Reshaping a Nanobody Interface on a Spondin Domain-Containing Protein

The target is a spondin domain-containing protein from Alteromonadales, and the sequence may be one domain of it: MNIINHKLARNPLKLLGAAILVTGVSACDIDLDGDHSPDKPQQKMFEVTLTNLTQSQPFSPPALVLHSQNEMLWHLGEPASVELEMLAEGGNAQPLADLAVINKSHVKDTPVGPAGSVSWTFELEYHSDNTLSLATMLVNTNDAFTGLTGVNIAAFEIGETHEKWVPAYDSGTEYNDESAIPGPAAVTASGFDASRNTDVNRVYMHSGVLTMHELSSSVLSPEHKFDNPVAKIIIKRMQ
The binder is a nanobody, a single antibody domain that binds through three loops, CDR1 to CDR3. Its starting sequence was: QVQLQESGGGLVQPGGSLRLSCAASGTISGLRFAGWYRQAPGKERELVASIFGRDNLIYAESVEGRFTISRDNVKNTLYLQMNSLKPEDTAMYYCRDWASESWGQGTQVTVSS

Here is the predicted structure of the unmutated complex.
């Protein structure tokens, strides 16, 4: 039973025996000096941390995605995609994470409460042109979200750390009437309202909620107010 | 103020079923951002299932296929249907409303023969 275990190696085997996906003899050895580690693709390792800076705006389960450098998940001054609308109106980031331009996605499974933080750790191959975006909804709003889009991380050096303080954005897809939170679009059968009942229909910076002290029909109270920045995002290359 | 009241817990034999309810009053979201957590003795509170908006349903791996979360918007009530219960499901179960950041007081589920 010897193998060549280290194994699996010599193998090109058309099969000889069954075992595992192995090789080598010299670490597995498969060829005899399989250890040109410097010749293997190296991977960069990153850690990204999102911190909620608001008093009473929980963030929906946030998504971190890696995609091609020519793509952005939103553009200020332009209409939101359907997938961004689904996040901003109903807190569902999975449609954004499933877009064909996304190479890799990491969607959290719980919201991030005020003063809370969440982190991702992931690898990126050298010479990748992957670009980072992150998105999450401010839950006590009609259609506000925050995040980063289109951040090129391929050129970060080991230990390089960028700290970004990000504002709330408005997706421009629903009126900010505050009479139902979330608004009616979040509970439709499709998860969004394609007619976009809004006076703006473009992504812009959110000016904050008014609450019941300024808008009598609002279901929000003053603790739900926020000012920018609403979140801090730290991007660090670990390796 | 938001108040959440769970009910439906109890003692059940392995393989049995229970349906938990969480009735909410005062919530601004009507439980549209809500879930069930559980805490077994000596363990940390853990997510069991959540519903976020209409279609974002998340289940812990240990309960997927056996538990179903649902919401009745007219009654402002969150449910957890628990089938094929196992002794390891024994815990205090809590309702969470994320928009108000409120917890219920919990309902005990005990699965033993």
């Amino acid at each position: 039973m010897n193998i060549i275990n280290h194994k699996l190696a010599r193998n090109p085997l058309k099969l000889l025996g069954a075992a595992i996906l192995v090789t080598g003899v010299s670490a597995c050895d498969i060829d005899l000096d399989g250890d040109h580690s410097p010749d293997k693709p190296q991977q960069k390792m990153f850690e990204v941390t999102l911190t909620n800076l608001t008093q009473s705006q929980p963030f929906s389960p946030p998504a971190l995605v890696l995609h091609s450098q020519n793509e952005m998940l939103w553009h200020l001054g332009e209409p939101a995609s359907v997938e961004l609308e689904m996040l901003a109106e109903g807190g569902n980031a999975q449609p954004l994470a499933d877009l064909a331009v996304i190479n890799k996605s990491h969607v959290k499974d719980t919201p991030v409460g005020p003063a809370g933080s969440v982190s991702w750790t992931f690898e990126l191959e050298y010479h990748s042109d992957n670009t980072l975006s992150l998105a999450t909804m401010l839950v006590n709003t009609n259609d506000a979200f925050t995040g980063l889009t289109g951040v090129n991380i391929a050129a970060f050096e080991i230990g390089e750390t960028h700290e970004k303080w990000v504002p709330a954005y408005d997706s421009g897809t629903e009126y900010n009437d505050e009479s139902a939170i979330p608004g009616p679009a979040a509970v439709t059968a499709s998860g969004f309202d394609a007619s976009r009942n809004t006076d703006v229909n473009r992504v812009y910076m959110h000016s904050g909620v008014l609450t019941m002290h300024e808008l009598s029909s609002s279901v929000l109270s003053p603790e739900h107010k926020f000012d920018n920045p609403v979140a801090k995002i730290i991007i660090k290359r670990m390796q | 103020q938001v108040q959440l009241q769970e009910s439906g817990g109890g003692l059940v034999q392995p393989g049995g079923s229970l349906r938990l309810s969480c009735a909410a009053s005062g919530t601004i979201s009507g439980l549209r951002f809500a879930g069930w957590y559980r805490q077994a003795p000596g363990k940390e509170r853990e997510l069991v299932a959540s519903i976020f908006g209409r279609d974002n349903l998340i289940y812990a791996e240990s309960v997927e296929g056996r538990f179903t979360i649902s919401r009745d918007n007219v009654k402002n009530t969150l449910y957890l249907q628990m089938n094929s219960l196992k002794p390891e499901d024994t815990a205090m179960y809590y309702c969470r409303d994320w928009a108000s950041e409120s917890w219920g007081q919990g309902t005990q589920v005990t699965v033993s023969s």

Residues are numbered sequentially along each chain as shown, not by an antibody scheme. Every structure and every outcome below was computed from models of the interface; none was measured in a laboratory.

The site on the target is mostly loop, edged by short helical stretches and one strand residue, M137. It is rich in proline (P58, P61, P111, P114, P182) and has nonpolar patches at M137, V139 and V219, with polar or charged residues such as N92, D109 and N140 between them. In the starting model, the binder's CDR1 placed I28 against V219, R32 against P182, and F33 among G90, M137, V139 and P182. From CDR2, F52 lay against P61 and P111, N56 against N92, and I58 against D109. From CDR3, W98 touched P111, E101 sat by P58 and P114, and the backbone of A99 hydrogen-bonded to N140. This design was the first baseline.

The first candidate carried one swap in CDR2, N56→F. Predicted binding was improved, and F56 became part of the baseline. The asparagine had touched only the target's N92, whereas the phenylalanine reached both G91 and N92. The modelled pose also shifted, bringing the framework residue L47 against D109 and T110. A likely reason for the gain is the larger nonpolar surface that phenylalanine offers at this edge of the site.

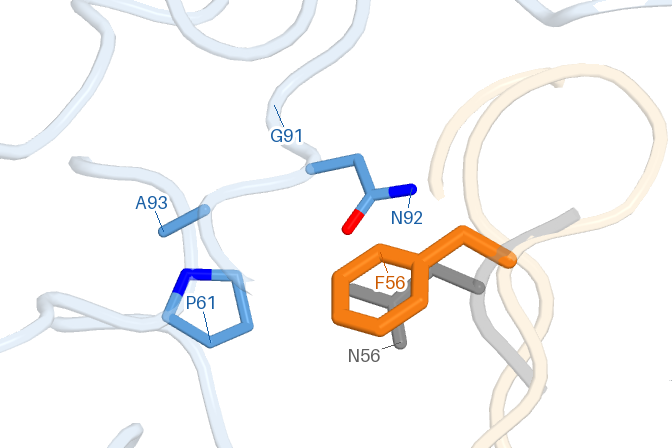
N56→F beside the target's P61, G91, N92 and A93, with the old side chain in gray, the new one in orange and the target's residues in blue. In every panel, a dashed line is a polar contact in that particular model; only those that persist from model to model count as bonds in the text.

The next candidate joined two neighboring swaps in CDR3, W98→Y/A99→G. It too improved predicted binding, and both changes were carried forward. Locally, little was different: Y98 still touched P111, as the tryptophan had, and the backbone of G99 kept the hydrogen bond to N140. The new contacts lay elsewhere, after a shift in pose: I28 met I181 and H224, and F52 met S60. The improvement may come from that resettling, but the contacts at 98 and 99 do not explain it, and the two swaps cannot be told apart.

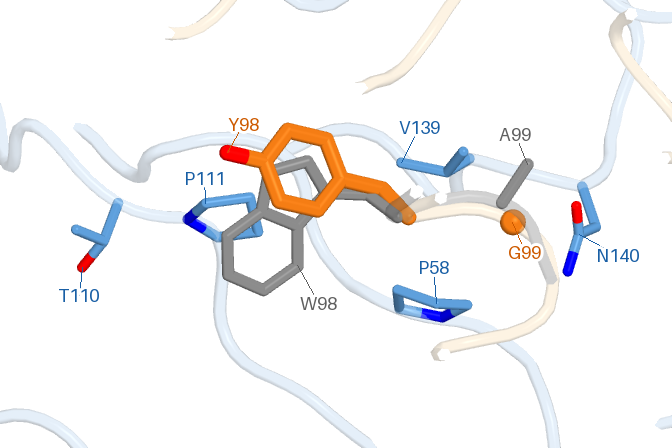
W98→Y/A99→G beside the target's P58, T110, P111, V139 and N140.

The same two positions were then changed again, as Y98→T/G99→F. Predicted binding was greatly reduced, and the baseline stayed as it was. T98 still touched P111, but F99 lay against P58, P111 and P184, and the backbone hydrogen bond to N140 was gone. The whole binder took up a different pose. Phenylalanine is far bulkier than glycine, so it may not fit where G99 had sat close to the target, though the threonine could have contributed.

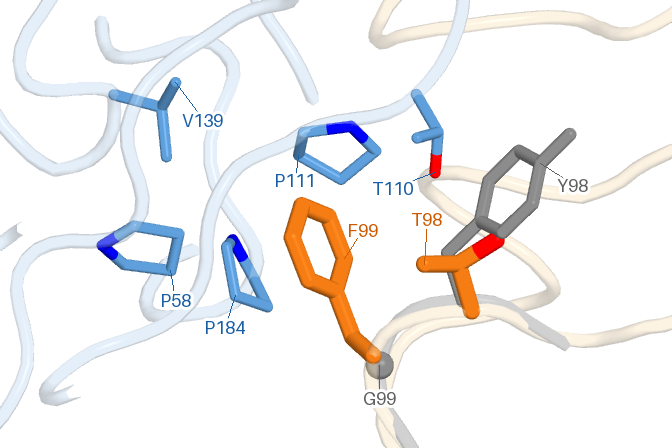
Y98→T/G99→F beside the target's P58, T110, P111, V139 and P184, with the old binder laid onto the new pose.

Attention moved to the tip of CDR2 with G53→A/R54→K. This pair also came out with greatly reduced predicted binding and was not kept. In the baseline, G53 made only slight contact with A186, while R54 did more: its backbone hydrogen-bonded to the backbone of A186, and the residue lay against V187. In the new model, A53 and K54 each made only faint contact with A189, and the pose was different. Lysine keeps arginine's positive charge, so charge alone was evidently not enough to hold the arrangement. Which of the two swaps did the damage is not settled here.

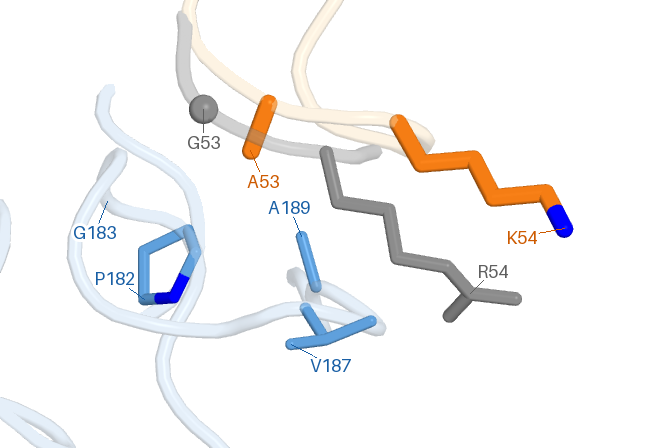
G53→A/R54→K beside the target's P182, G183, V187 and A189, with the old binder laid onto the new pose.

In CDR1, a candidate combined I28→M/R32→G. The result was another large reduction in predicted binding, leaving the baseline unchanged. I28 had been nestled among I181, V219, L220 and H224; M28 had only a weak contact with P184. R32 had touched P182 and V187, and the glycine kept just a trace of the first. The shifted pose also cost L47 its contact with T110, F52 its contact with S60, and R54 its backbone hydrogen bond, while R54 gained only S190. Glycine has no side chain to replace what arginine covered, which probably contributed, but the methionine's share cannot be separated.

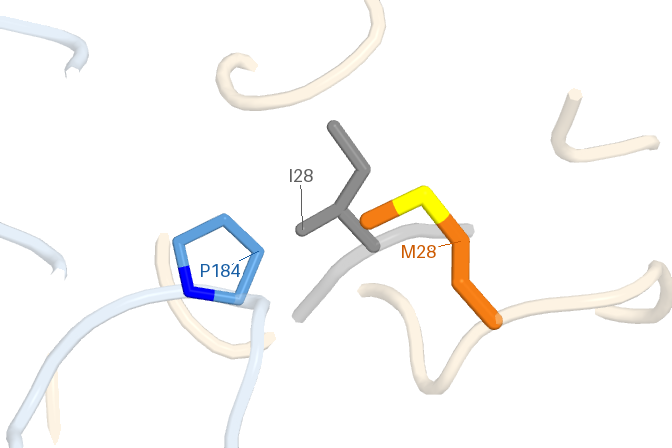
I28→M beside the target's P184, with the old binder laid onto the new pose.

A single swap, R54→P, returned to the tip of CDR2. Predicted binding was greatly reduced and the arginine stayed. The baseline residue had offered its backbone hydrogen bond to A186 and its contact with V187. With proline, the model gave no arrangement reliable enough to read contacts from. Proline's ring stiffens the backbone and takes away the long charged side chain, either of which could upset this stretch of loop.

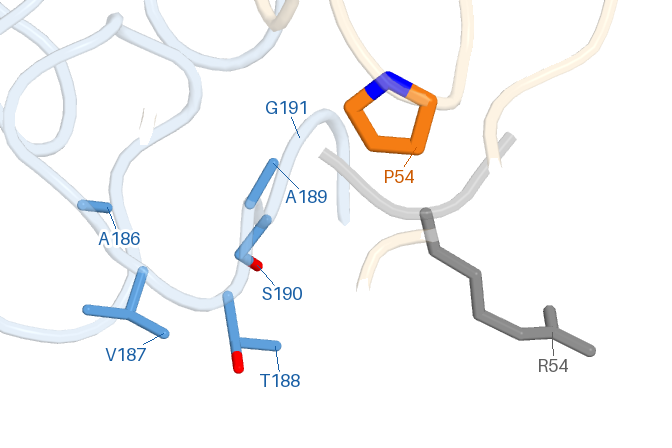
R54→P beside the target's A186, V187, T188, A189, S190 and G191.

Another candidate paired a CDR2 swap with one in CDR3: F52→W/E101→L. Here predicted binding was greatly improved, and both residues entered the baseline. F52 had touched S60, P61 and P111; W52 kept all three and added M137 and V139. E101 had sat by P58 and P114, while L101 lay against P58 and P111. I28 gained N140, and I58 gave up P61. The broad aromatic surface of tryptophan and the removal of a charge from among prolines are both plausible reasons, but the swaps were made together, so neither can claim the gain.

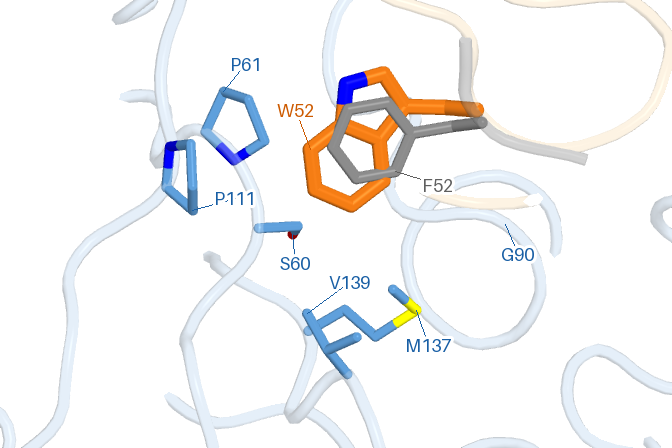
F52→W beside the target's S60, P61, G90, P111, M137 and V139.

Next came F56→L/L57→Y, again in CDR2. Predicted binding was essentially unchanged, and the baseline was retained. L56 held on to N92 but lost G91, and residue 57 had no steady contact with the target either before or after. Leucine is smaller than phenylalanine but still nonpolar, which may be why the exchange cost so little.

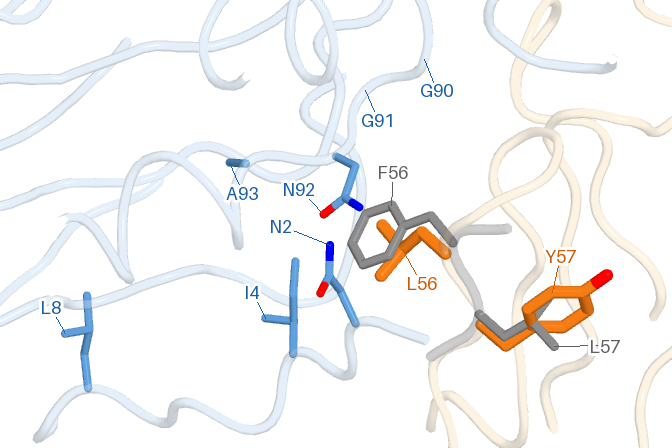
F56→L/L57→Y beside the target's N2, I4, L8, G90, G91, N92 and A93.

The candidate I58→L/L101→W also left predicted binding unchanged, so neither swap was adopted. L58 touched P61 as well as D109, and W101 spread over P58, P111, V112, G113 and P114, many more neighbors than the leucine had. Against that, I28 lost N140, L47 lost D109, and R54 lost its backbone hydrogen bond to A186. The simplest reading is that gains and losses roughly cancelled.

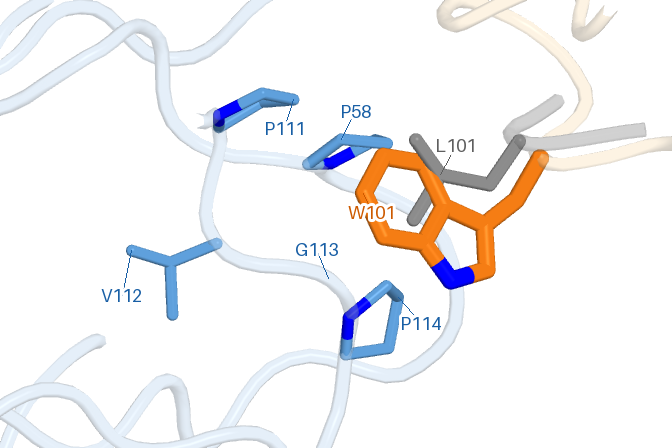
L101→W beside the target's P58, P111, V112, G113 and P114.

At the center of CDR1, F33→N was tried alone. Predicted binding fell by a large margin, and F33 remained. The phenylalanine had been in contact with G90, M137, V139 and P182; the asparagine made only slight contact with M137 and V139. I28 also lost N140, I181 and L220 as the pose shifted. A small polar side chain is a poor substitute for a large aromatic one in so nonpolar a setting, which probably accounts for much of the loss.

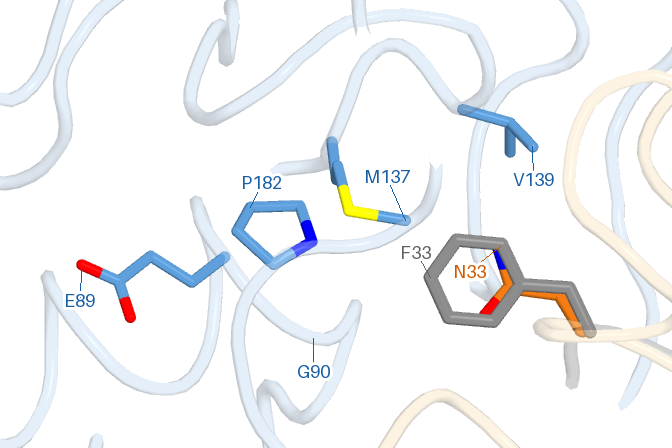
F33→N beside the target's E89, G90, M137, V139 and P182.

Position 53 was then tested by itself, with G53→L. Predicted binding was greatly reduced, and the glycine was kept. L53 did gain a contact with P182, and R32 gained one with I181, but the pose shifted and I28 lost N140, I181 and L220. The added bulk of leucine may have forced that shift.

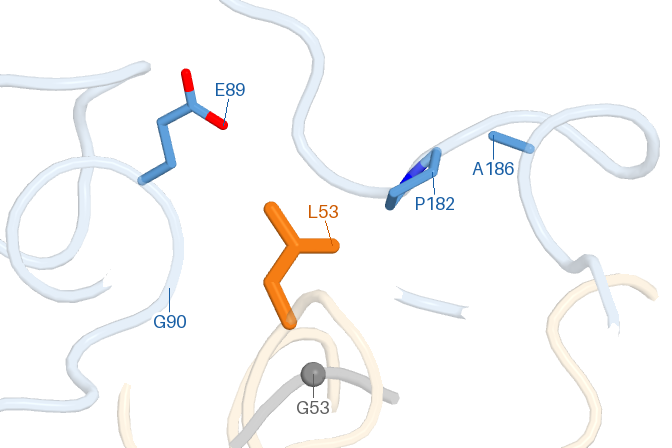
G53→L beside the target's E89, G90, P182 and A186.

F33 was changed once more in F33→K/L57→F. The outcome was again greatly reduced predicted binding, with no change to the baseline. K33 kept M137 and its side chain hydrogen-bonded to the backbone of V139, but G90 and P182 were lost. W52 no longer touched M137, and R54 lost both its backbone hydrogen bond and V187. F57, like L57, made no steady contact. Placing a charge where an aromatic ring had met nonpolar neighbors is the likelier cause, and one new hydrogen bond did not make up for it.

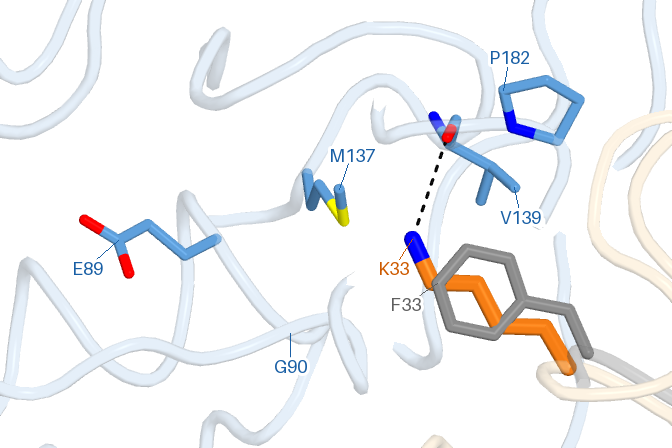
F33→K beside the target's E89, G90, M137, V139 and P182.

A further pair was D55→I/Y98→V. It greatly reduced predicted binding and was set aside. Residue 55 had no steady contact in either model. V98 touched P58, P111 and V139, more than the tyrosine's P111 alone, and L101 gained P114. Meanwhile I28 lost N140 and I181, and R32 lost P182. The local contacts therefore do not explain the result, and the two swaps remain unseparated.

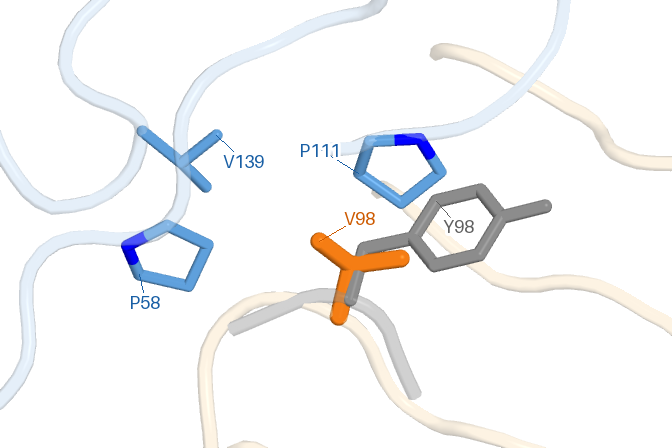
Y98→V beside the target's P58, P111 and V139.

The candidate L101→Y changed CDR3 alone. Predicted binding was greatly reduced, and L101 stayed. The tyrosine gave up P58 and P111 for G113, and with the shifted pose I28 lost N140, I181 and L220. The contacts show what was lost, but not why tyrosine moved away from prolines that tryptophan had still reached.

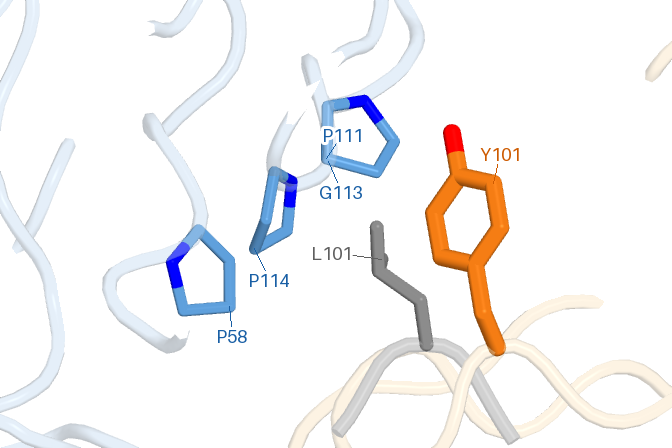
L101→Y beside the target's P58, P111, G113 and P114.

The best design overall was therefore the baseline set by F52→W/E101→L, which also carries N56→F and W98→Y/A99→G. Its predicted binding is greatly improved over the starting design, and its modelled interface is a confident one. The full sequence is: QVQLQESGGGLVQPGGSLRLSCAASGTISGLRFAGWYRQAPGKERELVASIWGRDFLIYAESVEGRFTISRDNVKNTLYLQMNSLKPEDTAMYYCRDYGSLSWGQGTQVTVSS

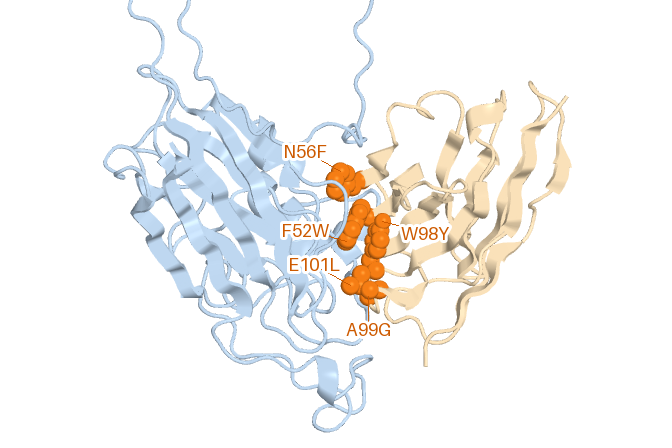
The whole complex of the best design, with the target in pale blue, the binder in pale orange and the side chains that differ from the start as orange spheres.

What this target wants, as far as the predictions show, is a nonpolar, largely aromatic center held by well-placed loops. They favor phenylalanine at 33, against G90, M137, V139 and P182; asparagine and lysine both fared badly there, the lysine alongside a second swap. They favor a broad aromatic at 52, where tryptophan reaches S60, P61, P111, M137 and V139, though its gain came together with leucine at 101. Position 101 sits by P58 and P111 and accepted leucine or, in a paired swap, tryptophan, but not tyrosine. Position 56, near G91 and N92, favors a nonpolar side chain, with phenylalanine and leucine about equal.

Elsewhere the advice is mostly to preserve. Glycine at 53 is favored over leucine, and probably over alanine. Arginine at 54 is favored over proline, and perhaps over lysine; its backbone hydrogen bond to A186 accompanies the best model, yet one candidate lost it without a net penalty. Tyrosine at 98 and glycine at 99 work as a pair, with the backbone at 99 bonded to N140, and a bulky residue at 99 looks risky. I28, beside N140, I181, L220 and H224, and R32, beside P182, are best left alone, although they were only changed together. Above all, a new contact is not a gain by itself: several candidates added one locally while the shifted pose gave up others, and predicted binding fell.